Minibinder variants against a euryarchaeal STAS domain-containing protein

The starting design was a helical minibinder of 66 residues, modelled against a STAS domain-containing protein from Euryarchaeota.

Target: MSGHFEITEKKAGTVDIITVKGRLDAGSSETAQERINRVLDAGGRNLLVNLCDLDYISSSGLRVLLATLKRLKADGGTFRIACAQPQILEVFTMAGFHRIFSLSPDEATALAGFPAGP

Starting design: MALSRAERRRVRAELREIFSRKRRDPEEQALQRIKILEAFEERGGLDTPEARAEFRRMRAEALRLQ

Predicted complex (target, then binder):
């Protein structure tokens, strides 16, 4: 249970970027969900999750991402995931996430996929 | 680490159900797949190449039996 976990936030124009590092598991998922929810509660509708430095994701982490997708779709927002490492992409494929999420190889590519502002 | 024979039969049956043509909603399929992955986590998680390879083999088997 000695996993590293870090979550940080930044903005690029109208896009809120959340970067998750280390392990997104049962011990960290509640915190990740709360931080994501805070962004959306504040009116964020363009959300990019950067996973360049995510080493591990459990089923609880997958549920955080799925819940976030469902909320943004209901609110008319856009959710993109960037920079997942190969082992994370394998788990995403097992969960069928490749069929429902926009998965980009890097942050710049994901950012280009958001709608231009109003 | 290894699933029991009964657990493997259950996982195979659940994977076959997920890939049936009756399930058309990809988000509902993802939720059901997450539930199956939870069973693997109870046996050592999905963070090893071996666990992921086992899941892939069972998925491929379930798809062939469609």
């Amino acid at each position: 249970m000695s996993g590293h976990f870090e979550i940080t936030e930044k903005k690029a124009g109208t896009v809120d970027i959340i970067t998750v590092k280390g392990r997104l598991d049962a011990g960290s998922s509640e915190t990740a969900q709360e931080r994501i929810n805070r962004v959306l509660d504040a009116g964020g509708r363009n959300l990019l999750v950067n996973l360049c430095d995510l080493d591990y994701i459990s089923s609880s982490g997958l549920r955080v991402l799925l819940a976030t997708l469902k909320r943004l779709k209901a609110d008319g927002g856009t959710f993109r995931i960037a920079c997942a490492q190969p082992q994370i992409l394998e788990v995403f494929t097992m969960a069928g996430f490749h069929r429902i999420f926009s998965l980009s190889p890097d942050e710049a590519t994901a950012l280009a996929g958001f709608p231009a502002g109003p | 680490m290894a699933l029991s024979r009964a657990e493997r039969r259950r996982v195979r049956a659940e994977l076959r159900e997920i890939f049936s043509r009756k399930r058309r909603d990809p988000e509902e399929q993802a939720l059901q797949r997450i539930k199956i992955l939870e069973a693997f986590e109870e046996r050592g998680g999905l963070d090893t190449p071996e666990a992921r390879a086992e899941f892939r083999r069972m998925r491929a088997e379930a798809l062939r039996l469609q």

All structures were predicted, and each outcome came from comparing the interface scores of those predictions, with nothing measured.

The binder's second helix supplied most of the interface. Its Ala30, Leu31, Ile34 and Leu37 lay against a largely nonpolar target surface that included Leu62, Leu66, Met94, Ala95 and Phe97. At one end of this helix, Glu27 formed a salt bridge with target Lys73 and Gln29 hydrogen-bonded to target Arg99. At the other, Glu38 paired with target Arg63 and Glu41 hydrogen-bonded to target Ser59. From the binder's third helix, Phe55 rested on target Met94, while Arg52 and Arg56 both paired with target Glu90. This design was the initial baseline.

The first mutant combined Arg33→His, Lys35→Gln and Glu41→Ser in the second helix, and it ranked worse than the baseline. Arg33 had hydrogen-bonded to the backbone of target Thr93 and Met94, and Glu41 to both the backbone and side chain of target Ser59, whereas Lys35 had only grazed target Arg63. The mutant could not be placed reliably. Its shorter side chains may have fallen short of those hydrogen bonds, but the three effects were inseparable.

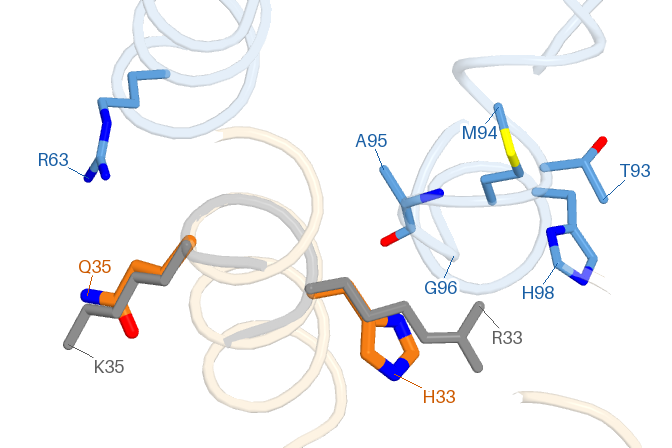
Arg33→His and Lys35→Gln near target Arg63, Thr93 and Met94, with old side chains in gray, new ones in orange and target residues in blue. Each close-up shows one of several predicted models, with close polar atoms joined by dashes; a bond that most other predictions lack is treated as absent in the text.

Together, Gln29→Trp, Leu31→Trp and Glu38→Ser were predicted to diminish binding. Trp31 kept the contact with target Leu66 and added Arg63, but Trp29 found nothing to replace the hydrogen bond to target Arg99. Ser38 hydrogen-bonded to target Ser59 while giving up the salt bridge, and binder Arg33 lost its bond to the backbone of target Met94. The added aromatic surface apparently did not repay these polar losses.

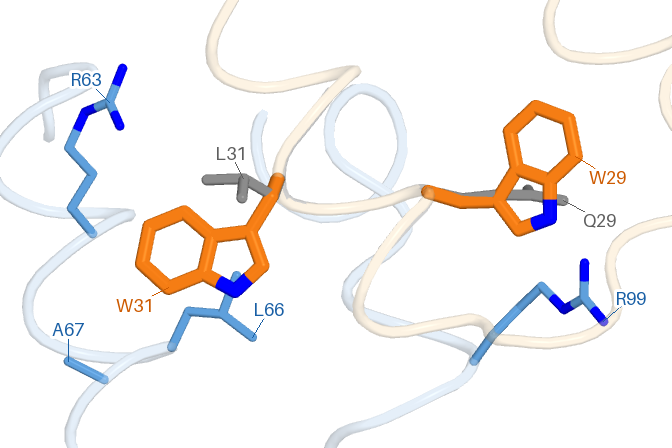
Leu31→Trp and Gln29→Trp beside target Arg63, Leu66 and Arg99.

Glu27→Met left predicted affinity about where it had been. Near the start of the second helix, the salt bridge to target Lys73 and the contact with Ile100 gave way to packing against target Leu66, Leu69, Lys70 and Lys73. Lysine has a long hydrocarbon stem, so nonpolar contact plausibly made up for the lost charge pair. The baseline kept Glu27.

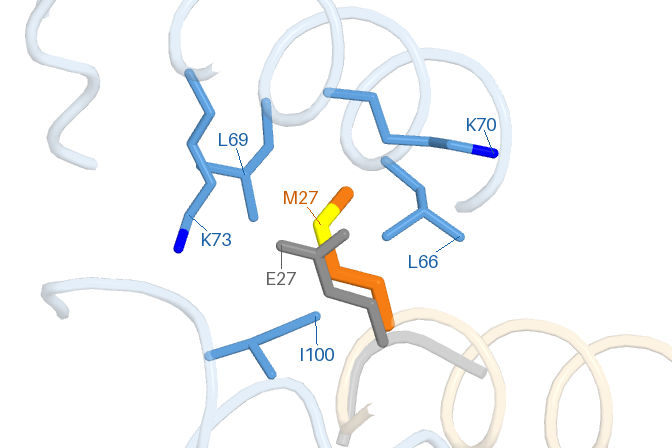
Glu27→Met among target Leu66, Leu69, Lys70, Lys73 and Ile100.

A mutant carrying Gln29→Asp, Glu41→His and Phe55→Ile scored far below the baseline. The original residues had engaged three separate parts of the target, at Arg99, Ser59 and Met94 respectively. No dependable complex emerged, so the new contacts were unknown. Disturbing all three places at once may have been more than the interface could absorb.

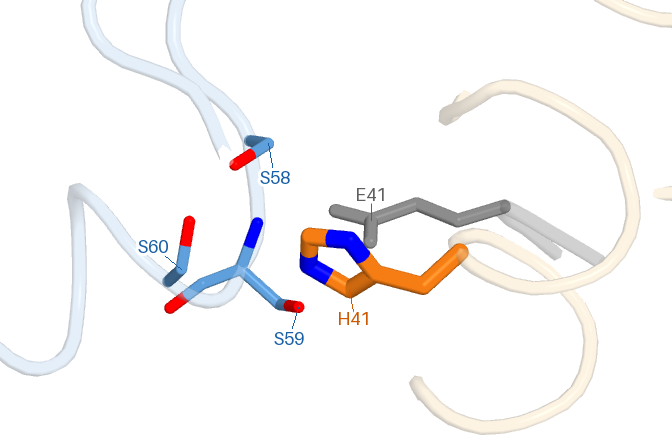
Glu41→His near target Ser58, Ser59 and Ser60, with the mutant superposed on the baseline pose.

With Arg52→Met in the third helix, the design ranked about level with the baseline and was not carried forward. Methionine lost the salt bridge to target Glu90, but still lay against Glu90 and Met94 and also reached Val91. That bridge seemed dispensable, perhaps because binder Arg56 paired with the same glutamate.

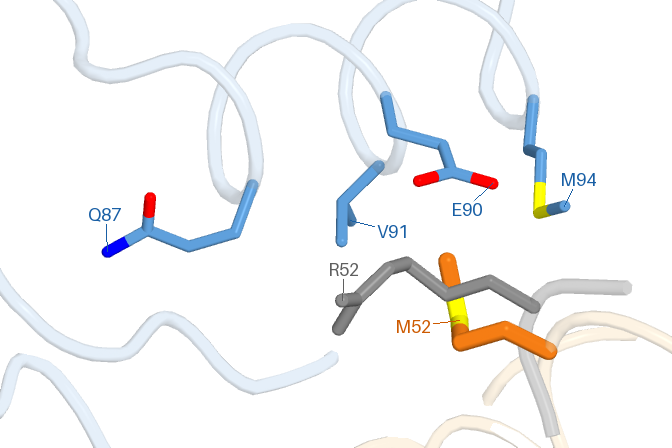
Arg52→Met next to target Glu90, Val91 and Met94.

Leu37→Phe made no appreciable difference to predicted binding. The ring preserved leucine's contacts with target Met94 and Ala95 and extended to Leu62 and Val91. Meanwhile, binder Arg33 lost its packing against target Gly96, and binder Glu38 its packing against target Ser59. Gains from the larger side chain may have been offset by these losses, and Leu37 stayed.

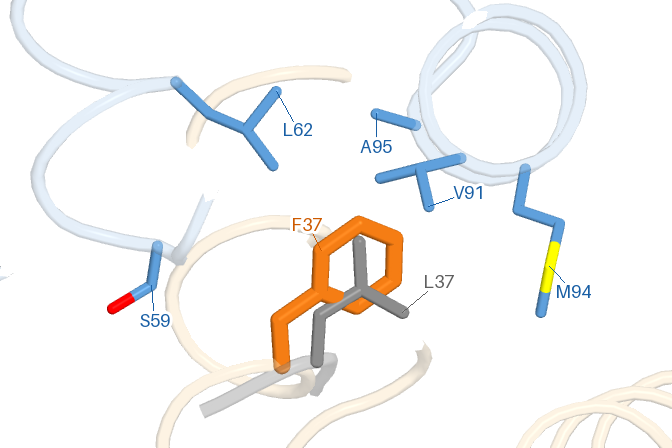
Leu37→Phe facing target Leu62, Val91, Met94 and Ala95.

Ile34→Pro gave a far poorer predicted binder. Isoleucine had occupied the middle of the interface, touching target Ser59, Leu62, Arg63 and Phe97, and the mutant had no trustworthy placement. Proline offers less reach and lacks the amide hydrogen that a helix needs for its backbone bonding. It probably both removed central packing and distorted the main binding helix.

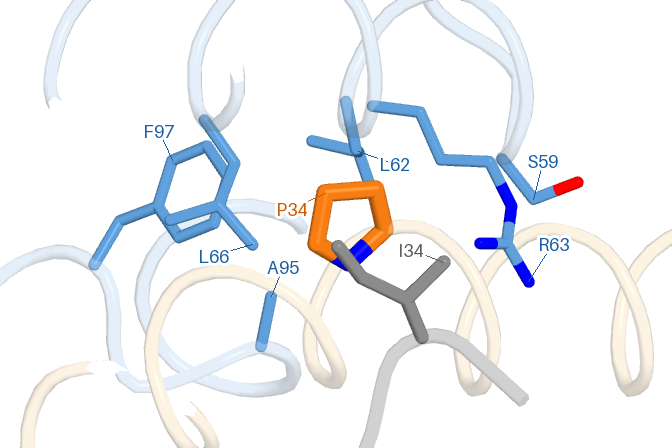
Ile34→Pro near target Ser59, Leu62, Arg63 and Phe97, with the mutant overlaid on the baseline pose.

Predicted affinity decreased sharply with Glu27→Pro. The binder's position became uncertain, leaving no new contacts to inspect. Loss of the salt bridge to target Lys73 was unlikely to be the whole cause, since methionine had lost it without penalty. More likely, proline could not supply the substitute packing, or it strained the backbone directly after binder Pro26.

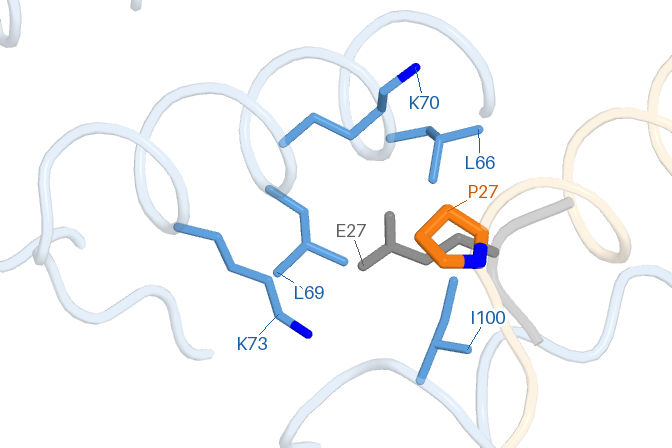
Glu27→Pro with target Leu69, Lys70, Lys73 and Ile100.

The Ala2→Arg mutant scored on a par with the baseline and was set aside. This position lay in the loop at the binder's amino terminus, where neither side chain made lasting contact with the target, so the added charge had no evident partner.

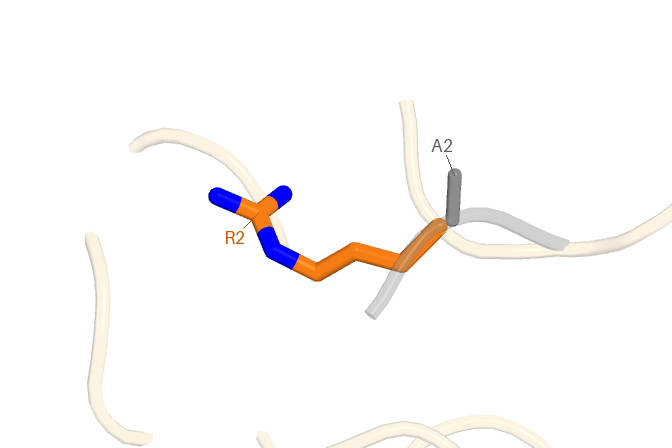
Ala2→Arg, with no target residue near enough to be drawn.

Phe55→Leu was predicted neither to boost nor to diminish binding. Leucine only brushed target Met94, and the second helix lost packing from Leu37 to target Met94 and Ala95 and from Arg33 to target Gly96. In exchange, binder Ile34 reached target Leu66, binder Met58 met target Met94, and binder Glu61 paired with target Arg99. The interface seemed to compensate by rearranging, and Phe55 was retained.

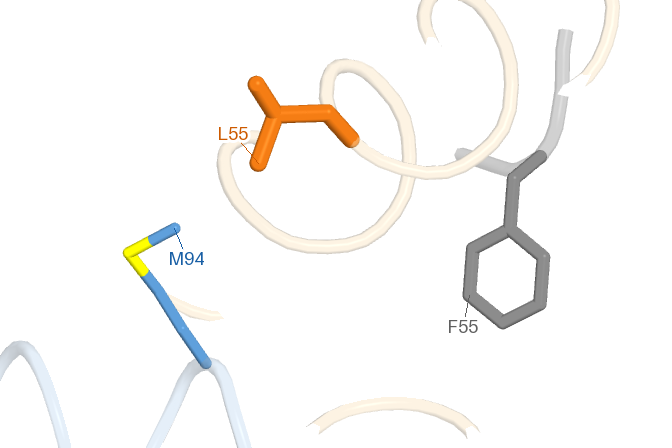
Phe55→Leu beside target Met94, with the baseline binder superposed on the new pose.

The combination of Ile34→Tyr, Lys35→Gln and Glu41→His ranked worse. It yielded no convincing bound arrangement. Tyrosine may have been too bulky or polar for isoleucine's place against target Leu62 and Phe97, and histidine may have failed to reproduce glutamate's hydrogen bonds to target Ser59. None of the three mutations was tested alone, so the cause remained open.

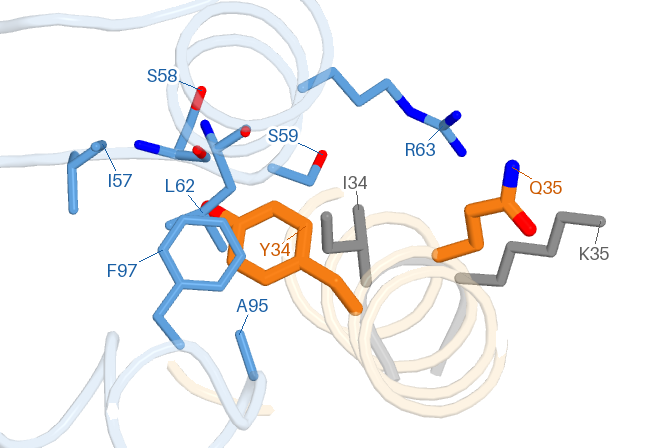
Ile34→Tyr and Lys35→Gln near target Ser59, Leu62, Arg63 and Phe97, with the mutant laid over the baseline pose.

Arg10→Glu, Leu37→Arg and Arg59→Leu were jointly predicted to boost binding, and this mutant became the baseline. Arg37 lay against target Ser59 and Val91, where leucine had touched Met94 and Ala95. Binder Leu59 made glancing contact with target Met94, and Glu10, in the first helix, stayed off the interface. Elsewhere, binder Ile34 gained target Leu66 and binder Arg56 gained target Met94, while Arg52 parted from target Glu90 and Arg33 from target Gly96. Arginine can pack with its stem while keeping its charge exposed, which may have suited this partly polar spot, but the gain belonged to the three mutations as a set.

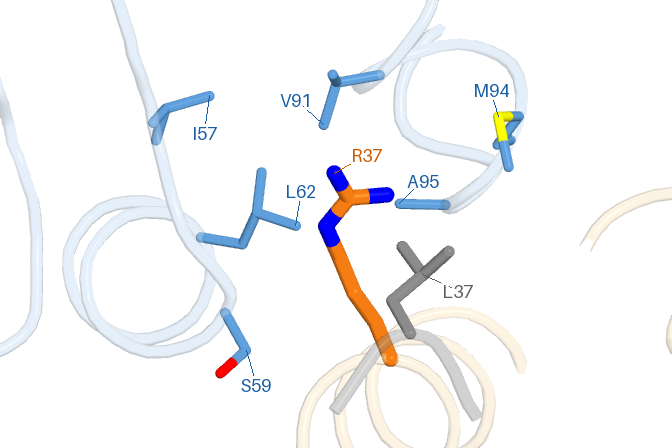
Leu37→Arg among target Ser59, Val91, Met94 and Ala95.

Against this new baseline, Glu27→His was a poorer predicted binder. Histidine touched only target Leu66, giving up Lys73 and Ile100, and binder Ile34 lost its own contact with that leucine. The short, rigid ring appeared to offer neither glutamate's charge pairing nor methionine's broad packing.

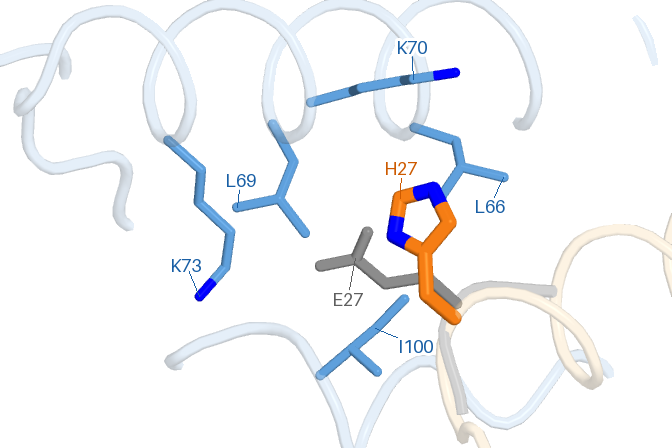
Glu27→His alongside target Leu66, Lys73 and Ile100.

Ala51→Gly scored above the baseline and was carried forward. Neither residue at this third-helix position had a persistent target contact, and the only shift elsewhere was that binder Ile34 drew away from target Arg63 and Leu66. The contacts did not explain the gain, nor did glycine's usual tendency to destabilize helices.

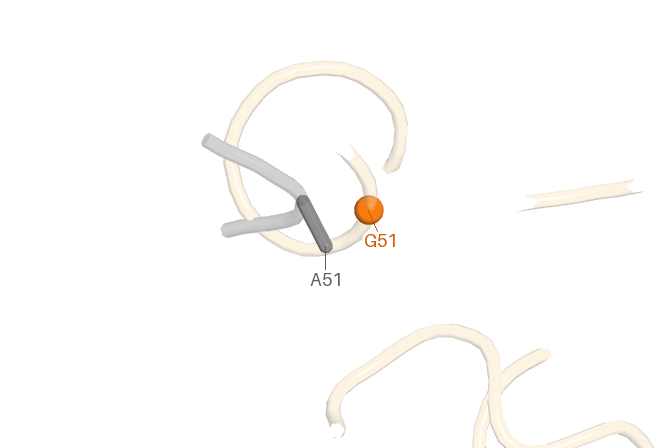
Ala51→Gly, with no target residue within drawing range.

Predicted affinity increased greatly with Ile36→Ala, which joined the baseline. Although it sat on the main binding helix, position 36 did not engage the target before or after. Binder Ile34 regained its contact with target Arg63, a small change for so large an effect. Alanine favors helices more than the β-branched isoleucine does, and its size might have let the binder's helices settle differently, but both ideas were conjecture.

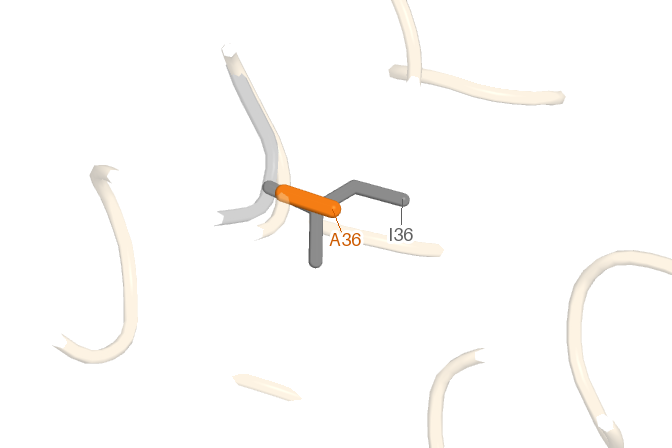
Ile36→Ala, with no target residue close enough to appear.

Gln29→Glu ranked worse than the updated baseline. The hydrogen bond to target Arg99 became a salt bridge, which ordinarily looks favorable, so the contacts alone did not account for the result. One possibility was that the charge pair did not repay the greater cost of stripping water from a carboxylate.

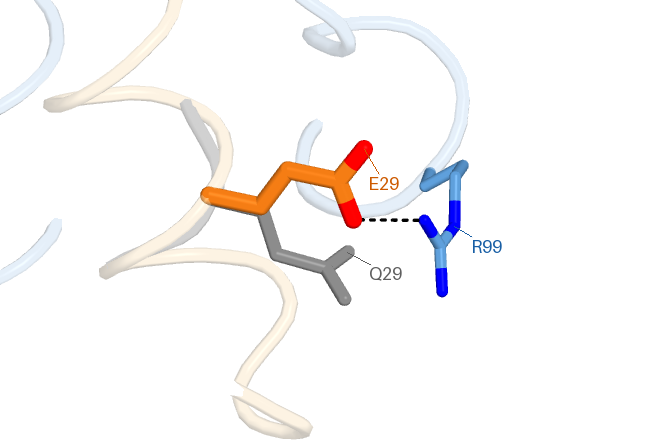
Gln29→Glu opposite target Arg99.

Glu38→Leu was predicted to diminish binding severely. Glutamate had rested against target Ser59 and paired with Arg63, and with leucine the binder could no longer be positioned with confidence. A hydrocarbon side chain can neither accept a hydrogen bond nor balance a charge, which probably made it a poor neighbor for those polar residues.

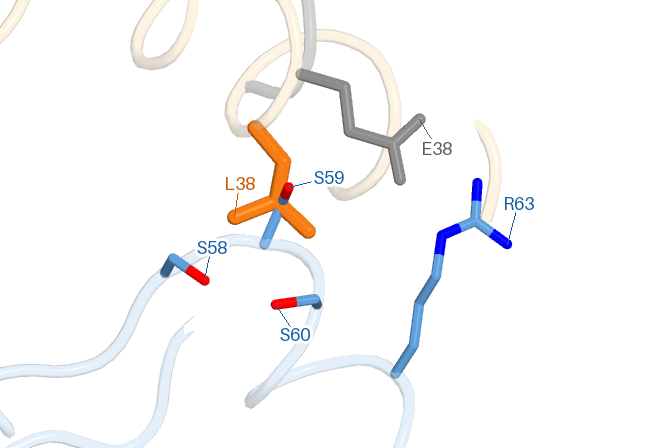
Glu38→Leu near target Ser59 and Arg63, with the mutant placed on the baseline pose.

At the same position, Glu38→Asp scored about even with the baseline, which kept glutamate. The shorter acid lost the salt bridge to target Arg63 but stayed against Ser59 and hydrogen-bonded to it, while binder Pro26 settled onto target Ile100. Set beside the leucine result, this suggested that a polar, probably acidic, group mattered more than that particular bridge.

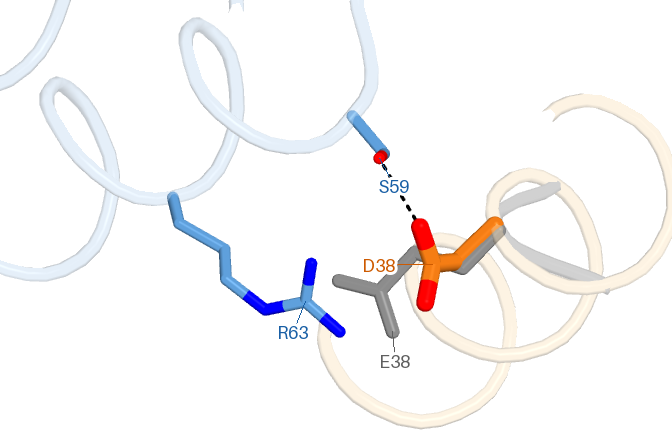
Glu38→Asp with target Ser59 and Arg63.

Pro26→Tyr, Glu38→Ile and Phe55→Ser together ranked far worse. In the baseline, Pro26 had only skimmed target Ile100, Glu38 had engaged target Ser59 and Arg63, and Phe55 had covered target Met94. The mutant gave no reliable complex. A nonpolar residue at position 38 echoed the leucine mutant, though the other two mutations could also have contributed.

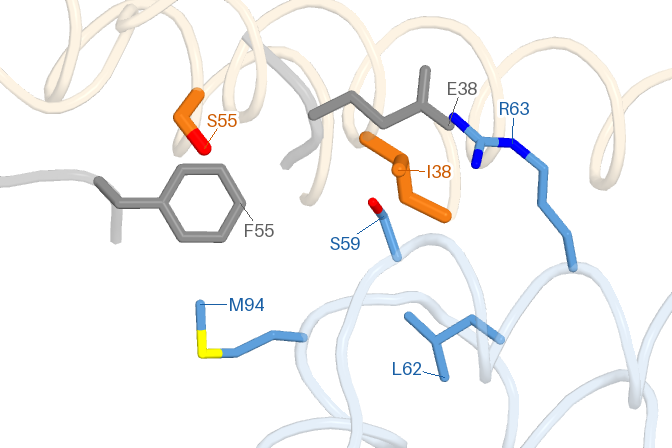
Glu38→Ile and Phe55→Ser near target Ser59, Arg63 and Met94.

The best design overall was the baseline reached with Ile36→Ala, which also carried Arg10→Glu, Leu37→Arg, Ala51→Gly and Arg59→Leu. It ranked far better than the start, and its interface was predicted with confidence.

Final design: MALSRAERREVRAELREIFSRKRRDPEEQALQRIKAREAFEERGGLDTPEGRAEFRRMLAEALRLQ

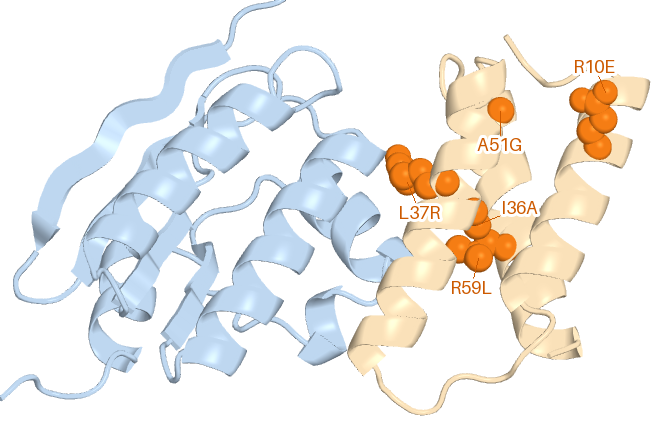
The final complex, with the target in pale blue, the binder in pale orange and side chains that differ from the start as orange spheres.

Taken together, the predictions favored a binding helix with a nonpolar center and polar flanks. In the center, binder Ala30, Leu31 and Ile34 covered target Leu62, Leu66 and Phe97. On one flank, position 38 did best with an acid of either length beside target Ser59 and Arg63. Binder Glu41 hydrogen-bonded to the same serine, and every mutant that replaced it ranked lower, although all had other mutations too. On the other flank, position 27 suited a long, flexible glutamate or methionine near target Lys73, and neutral Gln29 was preferred to glutamate opposite target Arg99.

Around target Met94, the best design used Arg33 for a backbone hydrogen bond and Phe55 and Arg56 for packing, with Arg56 also pairing with target Glu90. This region tolerated binder Met52, Leu55 or Phe37, and Arg37 arrived as part of a favorable set. Away from direct contact, the predictions favored the smaller Ala36 and Gly51, for reasons the contacts left unclear. They argued against proline at binder positions 27 and 34, histidine at 27, a nonpolar side chain at 38, and replacing several polar contacts at once.